The target is a BTB domain-containing protein from Rhynchospora.

Target sequence: MLAARSPVFEAELYGSIEEAKSSSIKIKDMKAEVFKALLHFIYTDNFEDCELKGGLSVELVQDLFVAADRYALEKLKLLCQQRLFVTLSVDTVLTTLILAEQHSSAWLKEKCLQFASELKIFTRLALTEEYGQMMQSFPSLFVELRQKVTDLLDSLTNVAKKQKIG

Starting minibinder sequence: EEEEDEEEEEEEEEKMEEILRIIKEIVSIIFKYNALRLLLRNGGADPEFIKKQMKKYKEEVEKRMEILEKLLQ

In silico complex, binder last:
Amino acid sequence: MLAARSPVFEAELYGSIEEAKSSSIKIKDMKAEVFKALLHFIYTDNFEDCELKGGLSVELVQDLFVAADRYALEKLKLLCQQRLFVTLSVDTVLTTLILAEQHSSAWLKEKCLQFASELKIFTRLALTEEYGQMMQSFPSLFVELRQKVTDLLDSLTNVAKKQKIG
Amino acid sequence: EEEEDEEEEEEEEEKMEEILRIIKEIVSIIFKYNALRLLLRNGGADPEFIKKQMKKYKEEVEKRMEILEKLLQ
Repeated sequence: MLAARSPVFEAELYGSIEEAKSSSIKIKDMKAEVFKALLHFIYTDNFEDCELKGGLSVELVQDLFVAADRYALEKLKLLCQQRLFVTLSVDTVLTTLILAEQHSSAWLKEKCLQFASELKIFTRLALTEEYGQMMQSFPSLFVELRQKVTDLLDSLTNVAKKQKIG
Repeated sequence: EEEEDEEEEEEEEEKMEEILRIIKEIVSIIFKYNALRLLLRNGGADPEFIKKQMKKYKEEVEKRMEILEKLLQ
């Protein structure tokens, strides 16, 4: 039942059973709360009823997004990226942007870039140590964000010129 | 009366132009700040000077953000 809905998960589950016989389990790296949320979704096809200790933190949804991509659970992946979008904040956007890039979510990546390029958000982000680490570790994302900010400034300038010309 | 409407439109245009100027200054300073951050991490020639200039840029952004916030009220 569970394994039939995810061929990747089925393969890893069988691998974990065999490794338990050899004293090793592949899914041991997954946090228990993530595993419970993953099982709950697979069994019920319902994301909102997944009430875990302390509710659905952004970190939990980020881990579920990664797990959903790993196990080819496309509906869960879409639900997670939507939840991550509506909960975006200065504190979460850089990590979420990196995950969106690493797990091939062009939609979430664009939403993160749009959020991070807003002036109020960008000024808070771009002066932090986390931003500096992103520049070093993911230079292509830094270039994309800088270009987004520059494009927005150019757009604002052009709008102002058109209003003045009238 | 038409003269008063034109004066109000000019005042709003001047305010919008000032807002846009401040926004451009803020972004420009942030880009300079992060260019210095990269220079510092890549072993720039004078790390204490670079850190001091970075601190100055951060303060200049904060001052302009305060001005911008008042203009947008």

All structures and binding outcomes here are computed predictions, not measurements.

What happens when the starting binder, our first parent, takes L to H at position 20, K to H at 24 and R to K at 37? In its first helix, L20 packs against target L156, K24 hydrogen-bonds to target T157, and R37 to the backbone of target L127 and T128.

Result: Predicted binding is reduced, and the parent stays. The mutant cannot be placed reliably on the target, leaving the cause unclear.

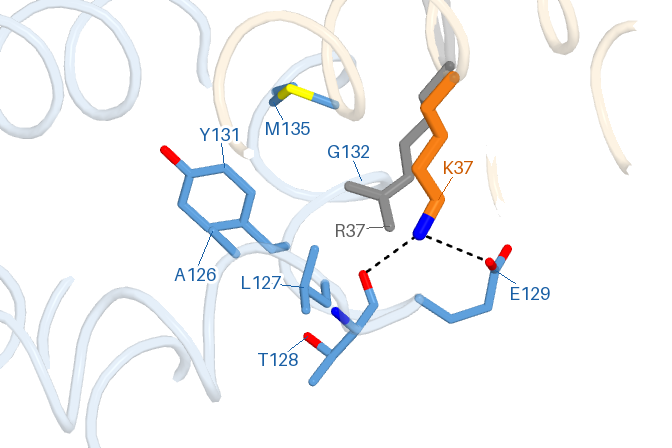
R to K at position 37 near target L127, T128 and G132, with the old side chain gray, the new one orange and target residues blue. Throughout, dashed lines are the polar contacts of just the one model drawn; the text follows the consensus of the predictions, so the two can differ.

How does the binder fare with E to Y at position 17, I to D at 30 and R to Y at 37? E17 forms a salt bridge with target K164, I30 packs against target F122 and T123, and R37 bonds to target backbone.

Result: Predicted affinity falls sharply, with no dependable bound structure. Burying a charge beside target F122 could be costly, though all three substitutions are suspects.

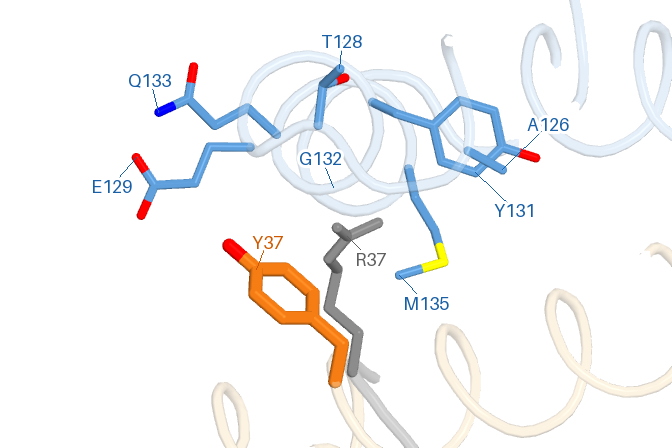
R to Y at position 37, near target T128, G132 and M135.

What does E to Q at position 13 do alone? The first-helix glutamate has no consistent target contact.

Result: Predicted binding is essentially unchanged, and the parent is retained. Q13 only grazes target Q163, so its charge probably matters little.

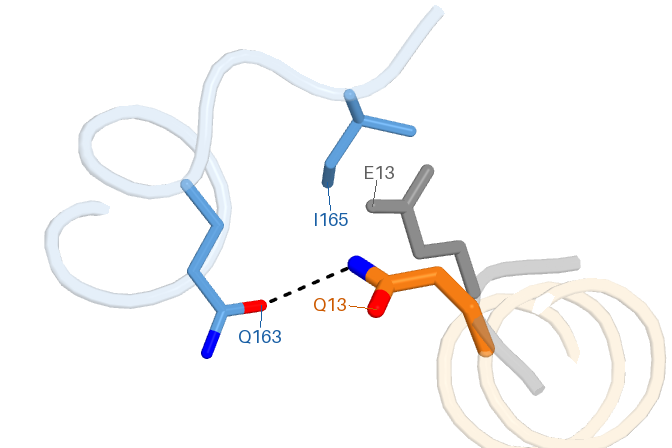
E to Q at position 13, beside target Q163 and I165.

What follows from E to R at position 17, K to H at 24 and K to Q at 58? E17 pairs with target K164, K24 bonds to target T157, and K58, in the second helix, brushes target L127.

Result: Predicted affinity holds about level, so the parent stays. The salt bridge and hydrogen bond disappear and Q58 still brushes L127, while binder R37 trades its L127 bond for a salt bridge with target E129. The lost interactions seem dispensable, or are offset.

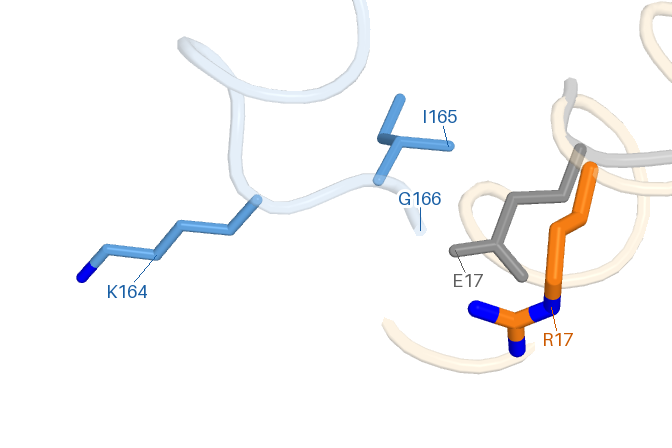
E to R at position 17, near target K164.

How about I to Q at position 30, Y to L at 33 and R to Y at 41? I30 rests on target F122 and T123, Y33 on target L127, and R41 forms a salt bridge with target E129.

Result: The mutant is a much poorer predicted binder, with no trustworthy placement. A polar amide may suit the F122 surface badly, but its effect is not isolated.

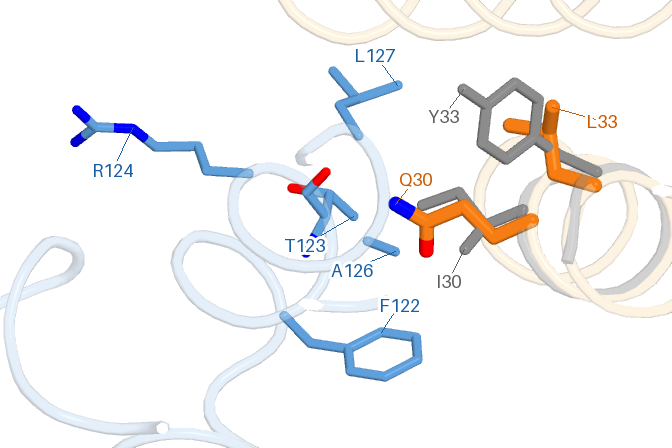
I to Q at position 30 and Y to L at 33, near target F122, T123 and L127.

What comes of V to A at position 27, F to M at 31 and L to Y at 38? V27 contacts target V149 and L153, F31 meets target F122, R146 and V149, and L38 touches target M135.

Result: Predicted binding is greatly reduced, and the bound arrangement is uncertain. Shrinking position 27 and removing the ring at 31 plausibly leave a hydrophobic patch poorly filled.

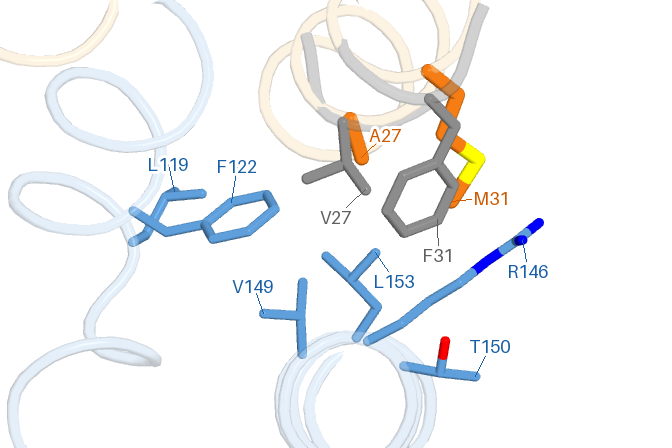
F to M at position 31 and V to A at 27, near target F122, R146, V149 and L153.

What is the effect of R to M at position 41? The arginine, late in the first helix, pairs with target E129.

Result: Predicted affinity rises, and this mutant becomes the parent. M41 lies against target G132. Glycine leaves the backbone uncovered, and a nonpolar chain there may be worth more than an exposed salt bridge.

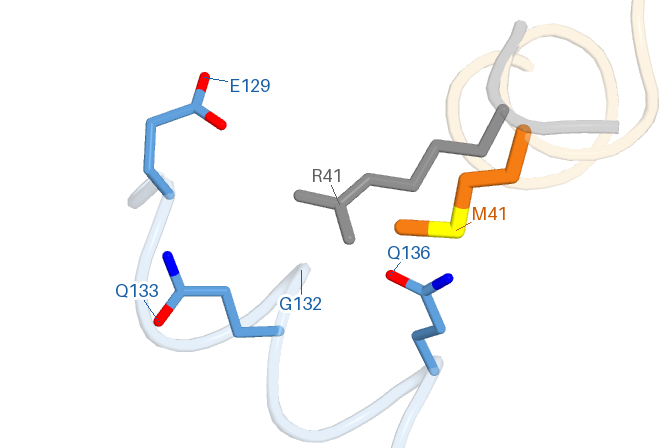
R to M at position 41, near target E129 and G132.

How does this parent respond to E to Q at position 13, V to I at 27 and R to S at 37? E13 skims target Q163, and V27 contacts target V149 and L153. R37 now bonds to the backbone of target A126 and T128 and leans on G132 and M135.

Result: The mutant is a better predicted binder, and all three substitutions carry forward. I27 packs against target L119, F122 and V149, while Q13 and S37 make only glancing contact. Fuller hydrophobic packing is a plausible reason, since Q13 alone was neutral, but S37 may contribute.

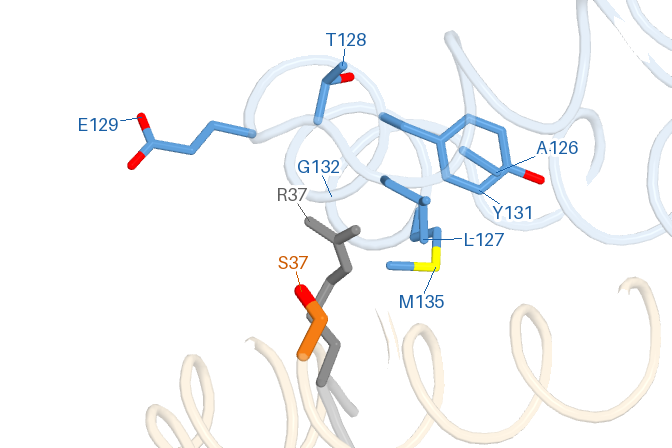
R to S at position 37, near target A126, T128, G132 and M135.

What about Y to A at position 33, S to N at 37 and M to F at 65? Y33 packs against target L127 and bonds to its backbone, S37 grazes target G132 and M135, and second-helix M65 covers target L119, K120 and T123.

Result: Predicted affinity drops steeply. N37 settles against M135, but A33 scarcely reaches L127, F65 misses K120, and binder N34 loses its bond to target A126. A weaker hold around A126 and L127 may explain the decline.

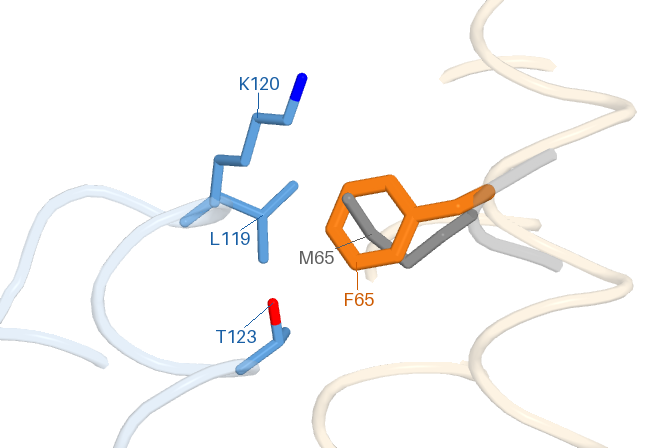
M to F at position 65, near target L119, K120 and T123.

Where do I to V at position 23, I to M at 30 and N to L at 34 lead? I23 touches target L119, and I30 target F122 and T123. N34 bonds to the backbone of target A126 and packs against Y131 and M135.

Result: Predicted binding is much reduced, and no reliable complex emerges. Leucine cannot make the asparagine's side-chain hydrogen bond, one possible cause among three.

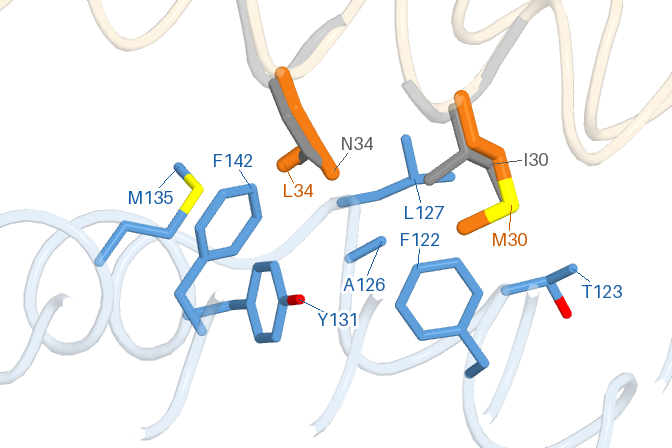
N to L at position 34 and I to M at 30, near target F122, A126 and Y131.

What does F to Y at position 31 change? The phenylalanine sits against target F122 and R146.

Result: There is little change in predicted binding, and F31 stays. Tyrosine keeps that packing and adds a hydrogen bond to the R146 backbone, which perhaps only repays the cost of taking its hydroxyl out of water.

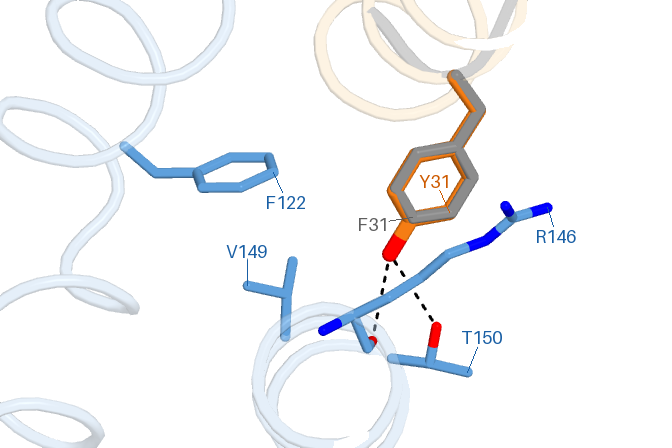
F to Y at position 31, beside target F122 and R146.

What happens with I to W at position 27, N to F at 34 and L to Y at 68? I27 meets target L119, F122 and V149, N34 bonds to target A126, and second-helix L68 lightly touches target L119.

Result: This is a far poorer predicted binder. W27 additionally reaches target L153, F34 reaches target F142, and Y68 packs against L119, but the A126 bond is gone. That loss, or crowding by the rings, may outweigh the added contact.

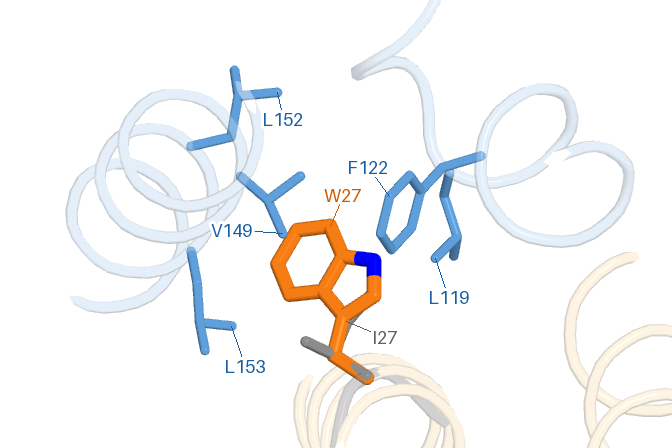
I to W at position 27, near target L119, F122, V149 and L153.

How does the binder take K to Y at position 24, I to Y at 30 and F to Y at 31? K24 contacts target L153 and bonds to T157, while I30 and F31 share target F122.

Result: Predicted affinity falls a long way, leaving no credible placement. Since Y31 alone was tolerated, suspicion shifts to the bulky rings at 24 and 30.

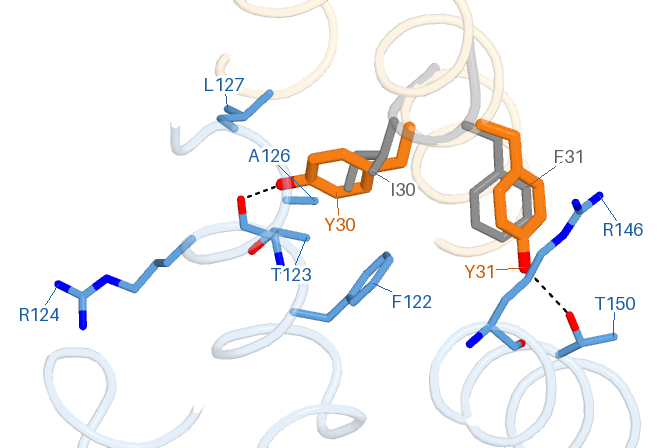
I to Y at position 30 and F to Y at 31, near target F122, T123 and R146.

What follows from Q to W at position 13, S to D at 37 and L to I at 38? Q13 brushes target K164, S37 skims target G132 and M135, and L38 rests on M135.

Result: Predicted binding is reduced. W13 spreads over target A160, Q163 and K164, D37 and I38 both touch M135, and binder K24 leaves target L153. These contacts give no clear explanation, though a charge against methionine may be unfavorable.

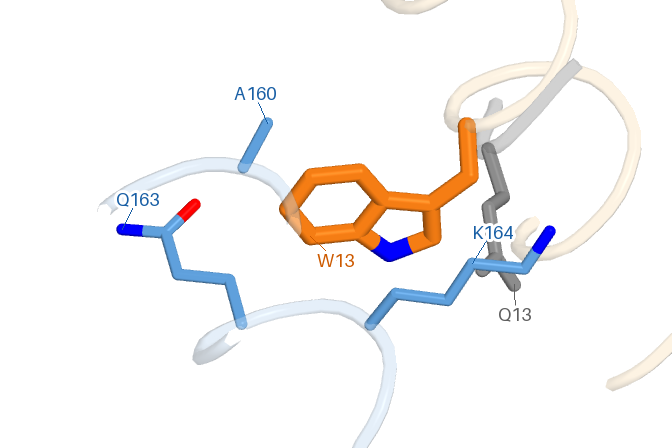
Q to W at position 13, near target A160, Q163 and K164.

What of I to V at position 23, K to E at 24 and I to A at 30? I23 contacts target L119, K24 target L153 and T157, and I30 target F122 and T123.

Result: Predicted affinity is far lower. V23 and E24 preserve their contacts, but A30 hardly reaches target F122 and A126, and binder Y33 loses its bond to target L127. Underfilling at position 30 is the likeliest cause.

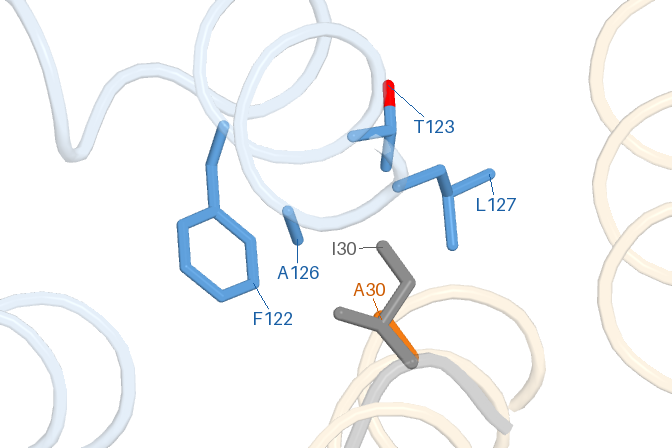
I to A at position 30, near target F122, T123 and A126.

How do L to V at position 20, L to W at 38 and L to F at 68 play out? L20 lies on target L156 and T157, L38 on target M135, and L68 just reaches target L119.

Result: Predicted binding is improved, making this mutant the parent. V20 keeps L156, W38 only grazes target M135 and Q136, F68 packs against L119, and binder N42 gains a hydrogen bond to Q136. Better coverage of hydrophobic L119 may help, though credit cannot be assigned.

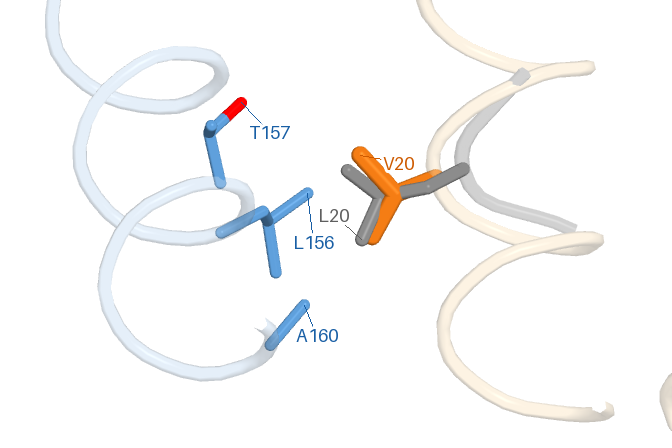
L to V at position 20, near target L156 and T157.

What results from F to Q at position 31, Y to W at 33 and N to F at 34? F31 packs against target F122 and R146, while Y33 and N34 bond to the backbone of target L127 and A126, respectively.

Result: The mutant is a much poorer predicted binder and cannot be positioned with confidence. Losing aromatic packing and disturbing the backbone bonds could both contribute.

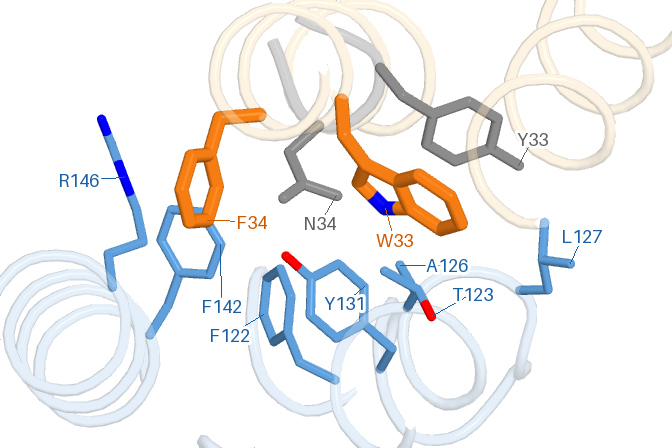
N to F at position 34 and Y to W at 33, near target A126, L127 and Y131.

What is the effect of E to A at position 18, L to A at 39 and E to D at 69? E18 and L39 have no lasting target contact, and second-helix E69 brushes target K120.

Result: Predicted binding is about the same, so the parent stands. Neither alanine engages the target. D69 forms a salt bridge with K120, which may be too exposed to add much, while binder V61 loses touch with target T123.

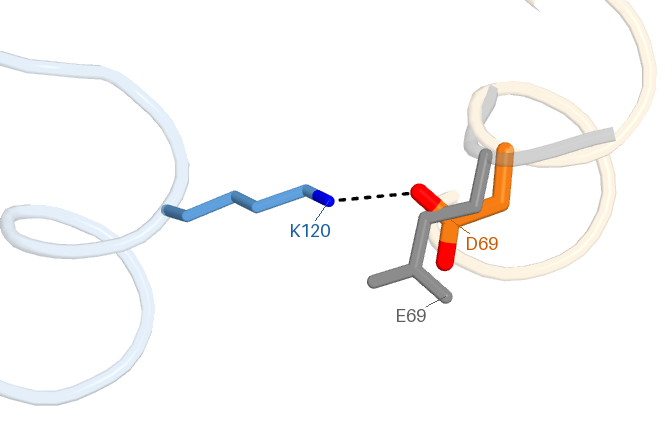
E to D at position 69, beside target K120.

What does M to F at position 16 do? This first-helix methionine rests on target A160.

Result: Predicted affinity hardly moves, and M16 is kept. The ring also reaches target V159, but extra packing at this edge appears to count for little.

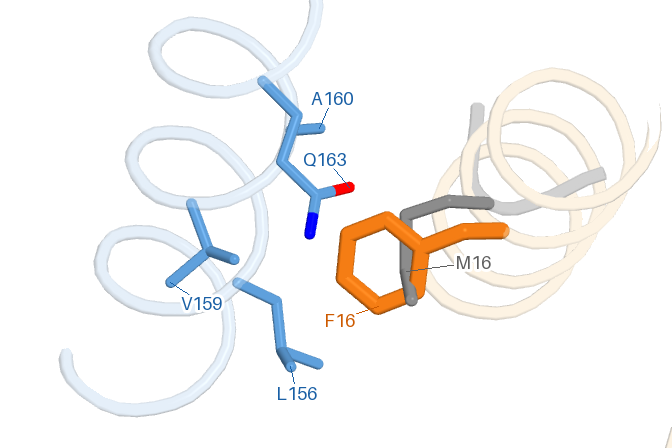
M to F at position 16, near target V159 and A160.

The best design overall carries Q13, V20, I27, S37, W38, M41 and F68. It is a far better predicted binder than the start, with a confidently modelled interface.

Final sequence: EEEEDEEEEEEEQEKMEEIVRIIKEIISIIFKYNALSWLLMNGGADPEFIKKQMKKYKEEVEKRMEIFEKLLQ

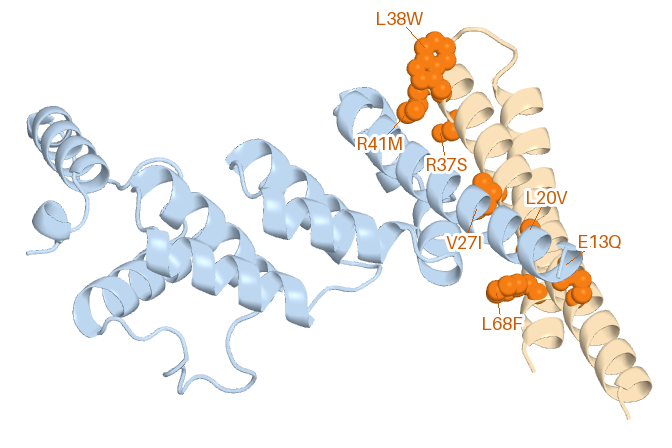
The final complex, with the target pale blue, the binder pale orange and side chains that differ from the start as orange spheres.

The predictions favor a closely fitted hydrophobic center: binder I23, I27 and I30 over target L119, F122, T123, V149 and L153, with F or Y at 31 against target F122 and R146. They also favor binder Y33 and N34 bonding to the backbone of target L127 and A126. Every mutant that replaces binder I30, Y33 or N34 is a much poorer predicted binder, although each has other substitutions too.

Around that center, the models favor methionine over arginine at binder 41, against target G132, and nonpolar V20 on target L156. Binder V61, M65 and F68 add hydrophobic cover over target L127, T123 and L119. Peripheral salt bridges seem to offer little. The predictions argue against alanine or large rings at 27 and 30, polar side chains at 30, and trading the backbone hydrogen bonds for bulk.